Reshaping a nanobody against a DUF465 protein

The target was a DUF465 domain-containing protein from Sphingomonadales.

Target sequence: MSEHGQDLHSLFPQATDRLHDLKLNDAHFRTLADRYHALLGEITPIEDGTAPASDERLEDLKKQRLALLDQIGTLIAAEPA

Starting nanobody, numbered sequentially along the chain: QVQLQESGGGLVQPGGSLRLSCAASGSIDNFLRIGWYRQVPGKERELVATIVSRVYKEFADSARGRFTISRGNAKNTVYLQMNNLKPEDTAVYYCWSREDTPRGIQTWGQGTQVTVSS

Predicted starting complex, target first:
């Protein structure tokens, strides 16, 4: 599934080089990014109406997405060596 | 569909401060990247500041060091705190967001006027 409109480069346009470095060199970042993309794959069909979910379930998934972005944003903002 | 409503604009003296608020309705949890643009009549809208979720912030060079952006914990609200305002900051300020979905739809508020003059 293409995620071009949802990828981390679209969310962090001033951080392209930093994201590239983290992807290559930081296993924790890769774990967070994988979880973020997995959450997008779950949320998008619910919002498009192609997968059923309660309002409570959808809200919980979206809260998890925001929490992942906080963690990812912290890694992006952390001073590179 | 989400709607964005700005408030907090007004007339202020040079060196003064204003705090703009952007209230979002609808499914704001889809707004992963949200922020502020401004427009002087006859010119294109220009970026002022954005925030990703609650932590990561980006600023235009003209705003860096004078403005801050934050997102409210309890509500779908984003704030732009503007300090040390200058006459060149006079503009209509728009709240803006882009859905992080394949559709990539941009959403704009109606705008709030900020005027910096003695």
């Amino acid at each position: 599934m293409s995620e071009h409109g949802q990828d981390l480069h679209s969310l962090f346009p001033q951080a392209t080089d930093r994201l590239h470095d983290l992807k290559l060199n930081d296993a924790h970042f890769r774990t967070l990014a994988d979880r973020y993309h997995a959450l997008l794959g779950e949320i998008t069909p619910i919002e498009d109406g192609t997968a059923p979910a309660s309002d409570e379930r959808l809200e919980d998934l979206k809260k998890q997405r925001l929490a992942l972005l906080d963690q990812i944003g912290t890694l992006i903002a952390a001073e590179p060596a | 569909q989400v709607q964005l409503q700005e408030s907090g604009g007004g007339l202020v003296q040079p060196g003064g401060s204003l705090r703009l608020s952007c209230a979002a309705s609808g499914s704001i949890d889809n707004f992963l990247r949200i922020g502020w643009y401004r427009q002087v009549p006859g010119k294109e809208r220009e970026l002022v500041a954005t925030i990703v979720s609650r932590v990561y912030k980006e600023f235009a060079d003209s705003a860096r060091g004078r403005f801050t952006i934050s997102r409210g914990n309890a509500k779908n609200t984003v704030y732009l705190q503007m300090n040390n305002l200058k006459p060149e900051d006079t503009a209509v300020y728009y709240c803006w967001s882009r859905e992080d979905t394949p559709r990539g739809i941009q959403t704009w508020g109606q705008g709030t006027q900020v005027t910096v003059s003695s």

Every structure and outcome here came from a model's prediction, not from an experiment.

The predicted effect of Y56G with F59V was much weaker binding than the starting design, which served as the first template. The binder's Tyr56, in CDR2, had rested against the target's Phe12, Gly73, Ile76 and Ala77, whereas glycine only grazed Phe12 and Gly73. Position 59 brushed the target's Gln14 either way, and CDR1 lost hydrogen bonds to the target's Lys62 and Arg65. Stripping the ring from a hydrophobic patch seemed the likelier cause.

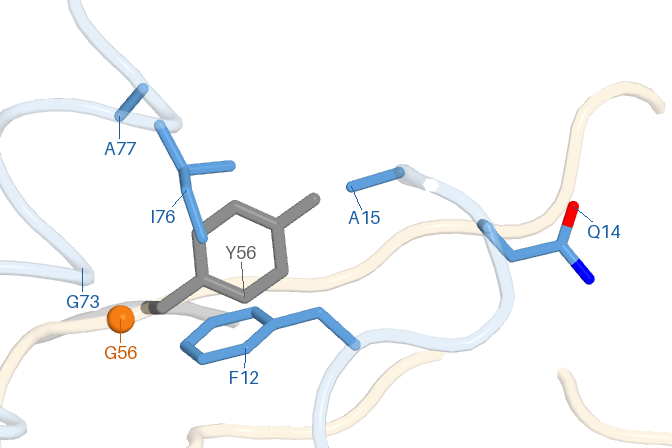
Y56G near the target's Phe12, Gly73, Ile76 and Ala77, with the old side chain gray, the new one orange and target residues blue. Here and below, any dashes link polar atoms that lie close in one sampled model; a bond that most other predictions lack is treated as absent in the text.

According to the structural model, E58L with D100R left binding about unchanged. In CDR2, Leu58 still touched the target's Gln14 but gave up glutamate's hydrogen bond to that backbone and its contact with Pro13. In CDR3, Arg100 kept aspartate's contact with the target's Gln6 and added salt bridges to Glu47 and Asp48. Gain and loss may have cancelled, and the template stayed.

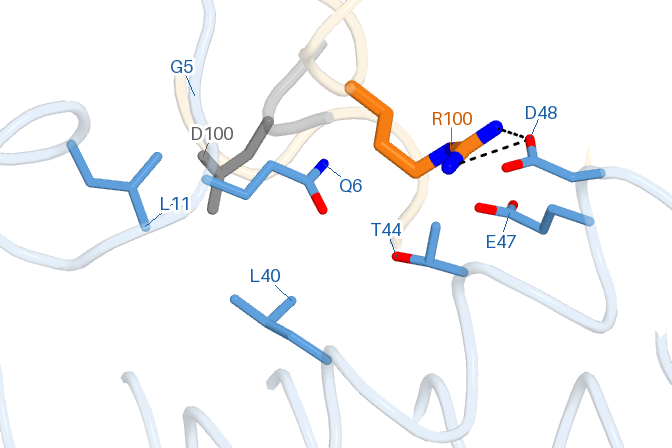
D100R with the target's Gln6, Glu47 and Asp48.

Relative to the template, E58L with D100L was predicted to bind worse. Leu58 again lost the backbone hydrogen bond, while Leu100 traded the target's Gln6 for Leu11. This mutant differed from the previous one only at position 100, so arginine suited that spot better here, plausibly because leucine could not pair with the target's acidic residues.

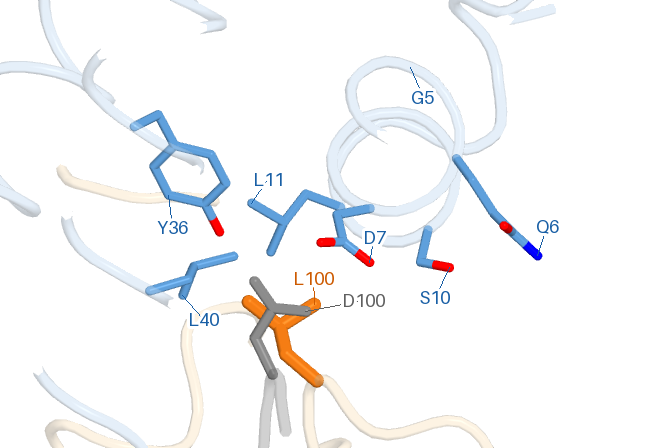
D100L with the target's Gln6 and Leu11.

The mutant carrying Y56R and E99S was expected to bind far less strongly. The model could not place it reliably, so its contacts were unknown. The binder's Glu99 in CDR3 had made no lasting contact, which cast suspicion on putting a charged, flexible arginine where tyrosine had covered a nonpolar surface.

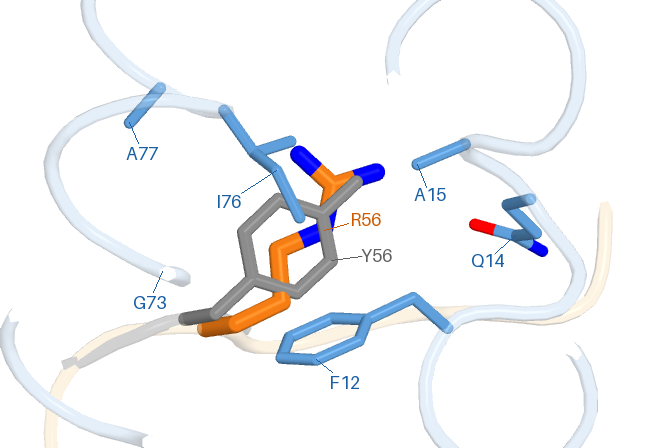
Y56R near the target's Phe12, Ile76 and Ala77.

The calculations indicated that N30E with R33F, both in CDR1, disfavored complex formation. Asn30 had hydrogen bonded to the target's Lys62, but glutamate found no stable partner despite its complementary charge. Phe33 kept arginine's contact with the target's Leu11 and lost Pro13. Either loss could have mattered.

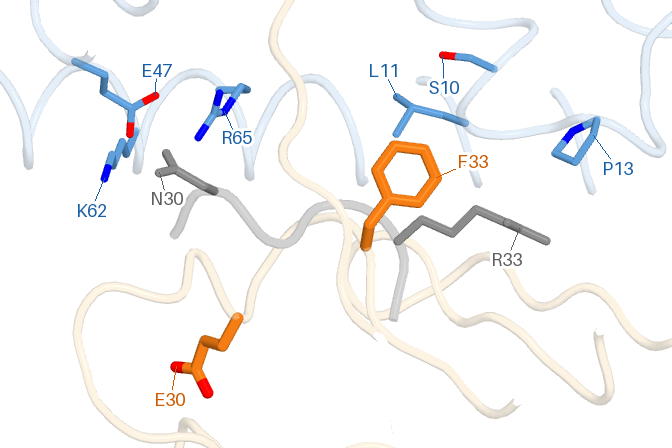
R33F and N30E with the target's Leu11, Pro13 and Lys62.

For L32W with Y56D, the prediction was binding far weaker than the template's, with no dependable binding geometry. Leu32 in CDR1 had nestled against the target's Leu11, Arg65 and Leu69, where tryptophan may have been too bulky. Aspartate at 56 meanwhile offered a small, charged group to a greasy patch.

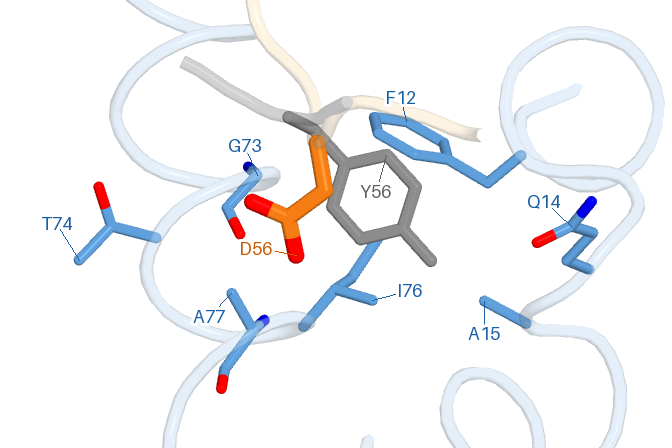
Y56D, laid onto the earlier design's pose, near the target's Phe12, Gly73 and Ile76.

The modelled effect of V52H with D100N was a large drop in binding, and the orientation on the target became uncertain. Val52 in CDR2 had sat against the target's Leu11 and Phe12, a nonpolar pair that a larger, polar histidine might fit poorly. Asparagine removed the charge from Asp100, beside the target's Gln6, and its share of the loss could not be separated.

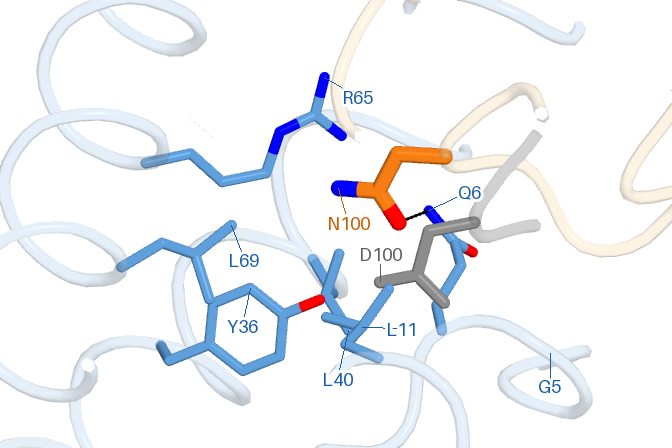
D100N with the target's Gln6 and Leu11.

In the structural model, Y56V with P102F sharply decreased binding and yielded no trustworthy complex. The binder's Pro102 in CDR3 had no regular partner on the target, though replacing it could have reshaped the loop. Valine kept position 56 hydrophobic but was probably too short to span the target's Phe12, Ile76 and Ala77.

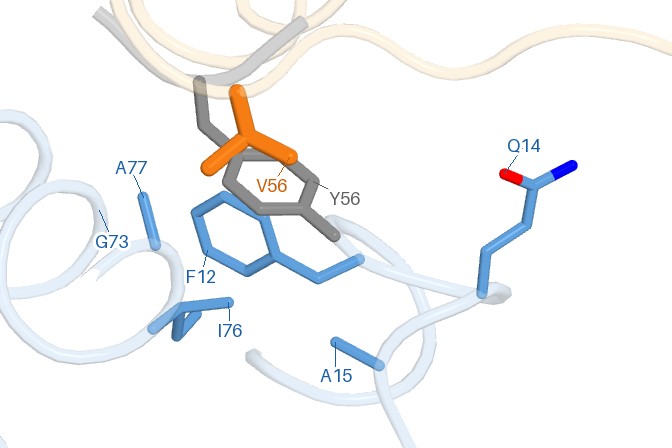
Y56V near the target's Phe12, Ile76 and Ala77.

Compared with the template, R54D with P102L was predicted to bind worse. Arg54 in CDR2 had formed a salt bridge with the target's Asp70. Aspartate kept the backbone hydrogen bond to that residue but set two negative charges side by side. Leu102 reached the target's Thr44, which apparently did not make up for the likely repulsion.

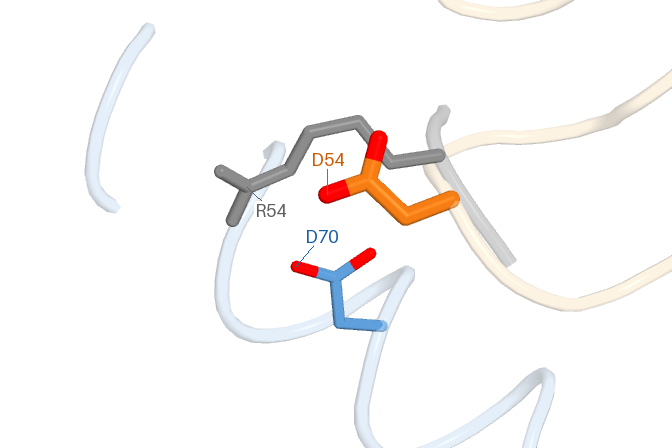
R54D beside the target's Asp70.

The mutant with R33K and T101V was expected to bind more strongly. Arg33 had leaned on the target's Leu11 and Pro13, while lysine kept the Leu11 contact and added a hydrogen bond to its backbone. In CDR3, Thr101 had only skimmed the target's Gln6, and valine settled against Asp7. Either the new polar anchor or the closer packing could have helped. Both swaps were carried into the new template.

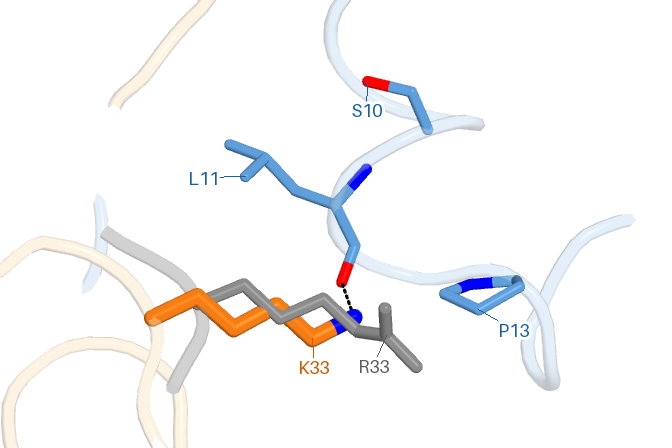
R33K with the target's Ser10, Leu11 and Pro13.

The calculations indicated that V55I with R98L favored complex formation. In CDR2, the larger Ile55 still lay against the target's Asp70, though without valine's backbone hydrogen bond. In CDR3, Leu98 gave up arginine's hydrogen bonds to the target's Ser10 and only lightly touched Gly5 and Leu11. These local changes did not explain the gain, but elsewhere the binder's Val52 regained contact with the target's Leu11, and the backbone of the binder's Asp100 hydrogen bonded to the target's Lys62. This mutant became the template, keeping all four swaps.

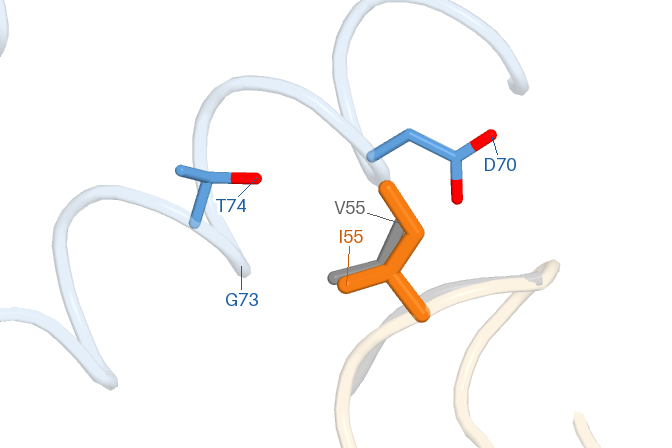
V55I with the target's Asp70, Gly73 and Thr74.

For S53L with I55P, predicted binding fell far below the new template's, and no reliable arrangement emerged. Ser53 in CDR2 had hydrogen bonded to the target's Asp70 and to the backbone of Leu66, which leucine's side chain could not do. Proline may also have distorted the loop where Ile55 had met that helix.

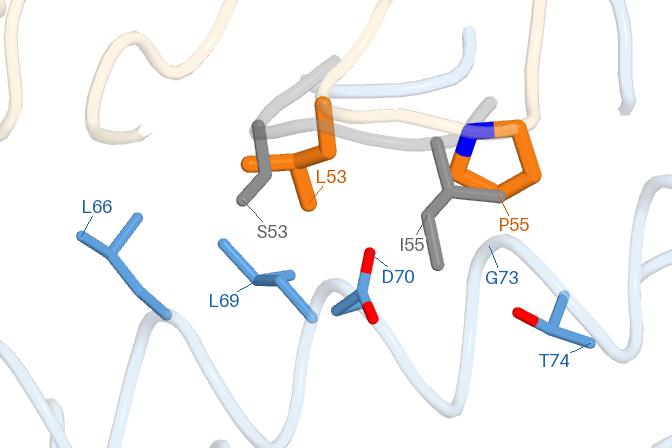
S53L and I55P with the target's Leu66, Leu69 and Asp70.

The computed effect of L32I with I55A was much weaker binding. Ile32 kept leucine's contact with the target's Gln6 and added Leu11, but Ala55 fell away from Asp70. The binder's Val52 also lost the target's Leu11, and Ser53 lost its hydrogen bond to Leu66. Shrinking position 55 may have loosened CDR2, although isoleucine's different branching at 32 could have contributed.

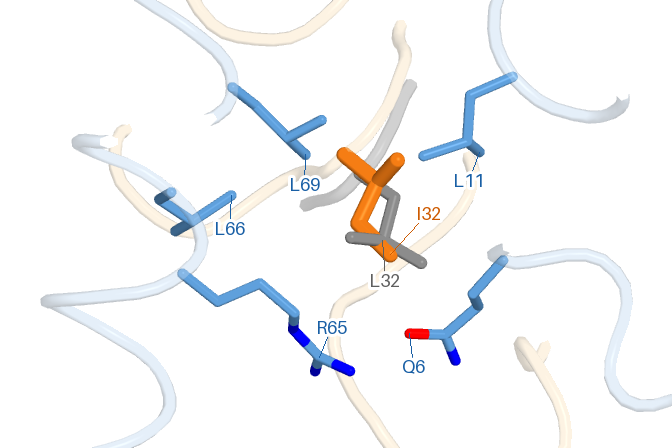
L32I with the target's Gln6, Leu11 and Leu69.

According to the model, N30F with E58L decreased binding. In this template, Asn30 hydrogen bonded to the target's Glu59 and touched Leu66. Phenylalanine spread across Glu59, Lys63 and Leu66 but could not make that bond. Leu58 stayed against the target's Pro13 and Gln14, again without the backbone hydrogen bond. Nonpolar contact seemed a poor substitute for these polar links.

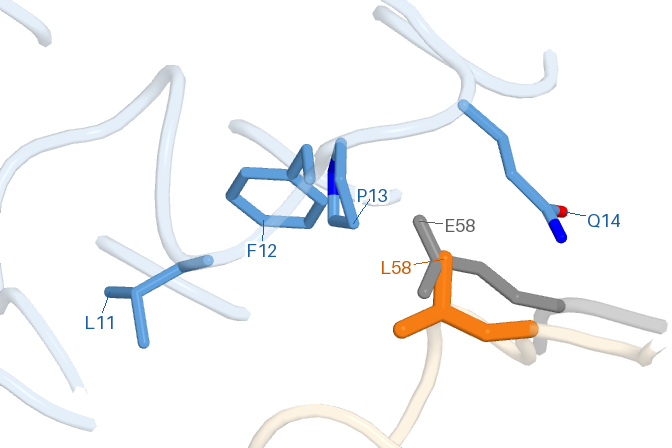
E58L with the target's Pro13 and Gln14.

Relative to the template, Y56D with L98R was predicted to bind far worse, and the model settled on no clear complex. Position 98, lightly touching the target's Gly5 and Leu11, merely returned to the arginine that earlier templates had tolerated. That pointed mainly to aspartate replacing the ring at 56.

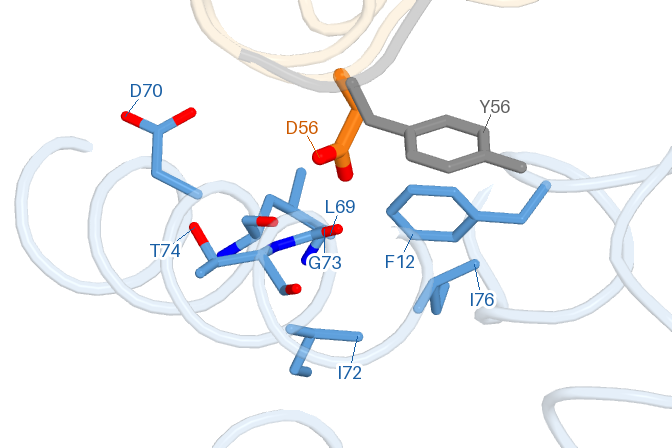
Y56D, laid onto the earlier design's pose, near the target's Phe12, Gly73 and Ile76.

The mutant combining F31N and Y56V was expected to bind much less strongly, and it too could not be placed with confidence. Phe31 in CDR1 had made only glancing contact with the target's Leu66, though it might have supported its own loop. Valine at 56 had now failed alongside two different swaps, suggesting that the patch needed a broad side chain.

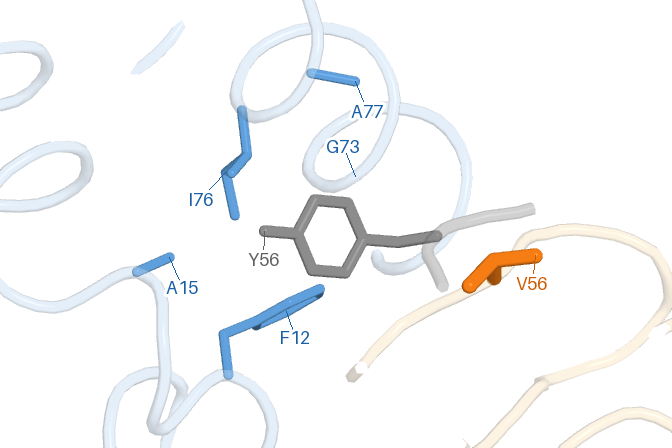
Y56V, laid onto the earlier design's pose, near the target's Phe12, Ile76 and Ala77.

The calculations indicated that Y56F with D100E disfavored complex formation. Phe56 kept all of tyrosine's packing partners on the target. In this template, Asp100 lay against the target's Lys62, hydrogen bonded to it through the backbone and formed a salt bridge with Arg65, despite the like-charged Glu47 nearby. The longer glutamate kept the packing and salt bridge but lost the hydrogen bond. That loss or the missing tyrosine hydroxyl could have been responsible, though the drop was milder than with any nonaromatic residue at 56.

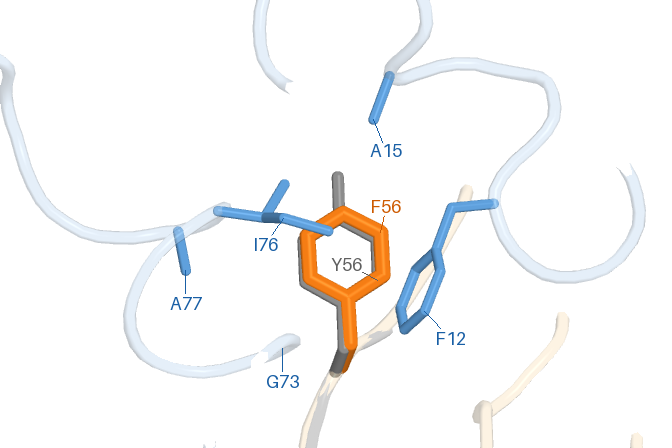
Y56F with the target's Phe12, Gly73, Ile76 and Ala77.

For L32H with R103K, predicted binding weakened relative to the template. His32 added the target's Leu11, Arg65 and Leu69 to leucine's contact with Gln6, even hydrogen bonding to Arg65. In CDR3, however, Lys103 lost arginine's salt bridge to the target's Asp48, and the binder's Val52 and Asp100 lost their links to the target's Leu11 and the Lys62 hydrogen bond, respectively. The extra contacts at 32 apparently did not offset these losses.

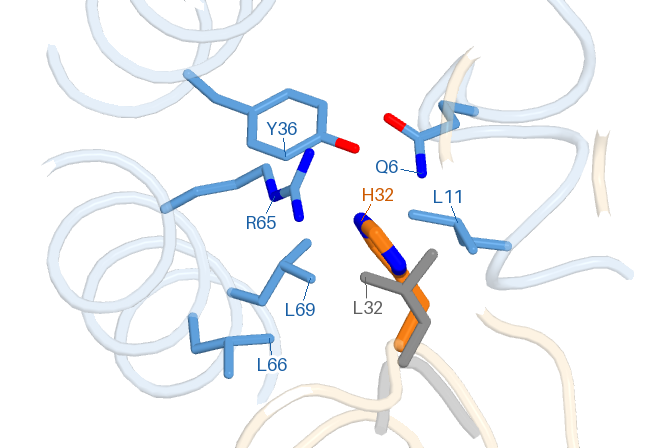
L32H with the target's Gln6, Leu11, Arg65 and Leu69.

The best design overall carried R33K, V55I, R98L and T101V. It was predicted to bind far better than the starting nanobody, with moderate confidence in the modelled interface.

Final sequence: QVQLQESGGGLVQPGGSLRLSCAASGSIDNFLKIGWYRQVPGKERELVATIVSRIYKEFADSARGRFTISRGNAKNTVYLQMNNLKPEDTAVYYCWSLEDVPRGIQTWGQGTQVTVSS

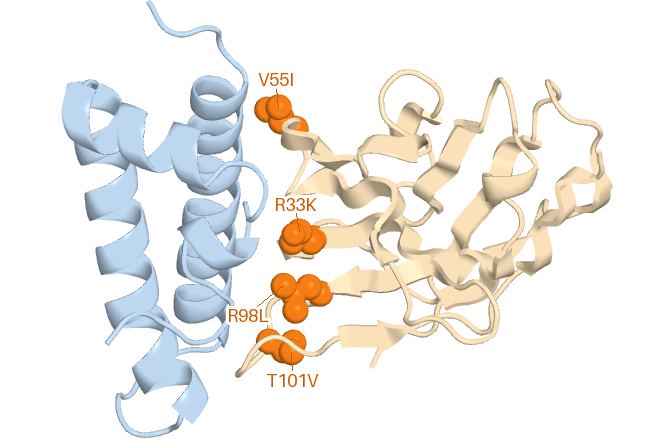
The whole final complex, with the target pale blue, the binder pale orange and side chains that differ from the start as orange spheres.

Because swaps came in pairs, the lessons about single positions were inferences. Above all, the predictions favored an aromatic ring at binder position 56, preferably tyrosine, over the target's Phe12, Gly73, Ile76 and Ala77. The rest of CDR2 did best with a small hydrophobic Val52 against the target's Leu11 and Phe12, with Ser53, Arg54 and Ile55 gathered around the target's Asp70, and with Glu58 hydrogen bonding to the backbone of the target's Gln14.

In CDR1, the predictions favored a polar Asn30, leucine at 32, and Lys33 reaching the backbone of the target's Leu11. In CDR3, they favored nonpolar Leu98 and Val101, with Asp100 and Arg103 pairing with the target's Arg65 and Asp48. They argued against small or charged residues at 56, a negative charge at 54, alanine or proline at 55, and trading the hydrogen-bonding side chains at 30, 53 and 58 for greasy ones.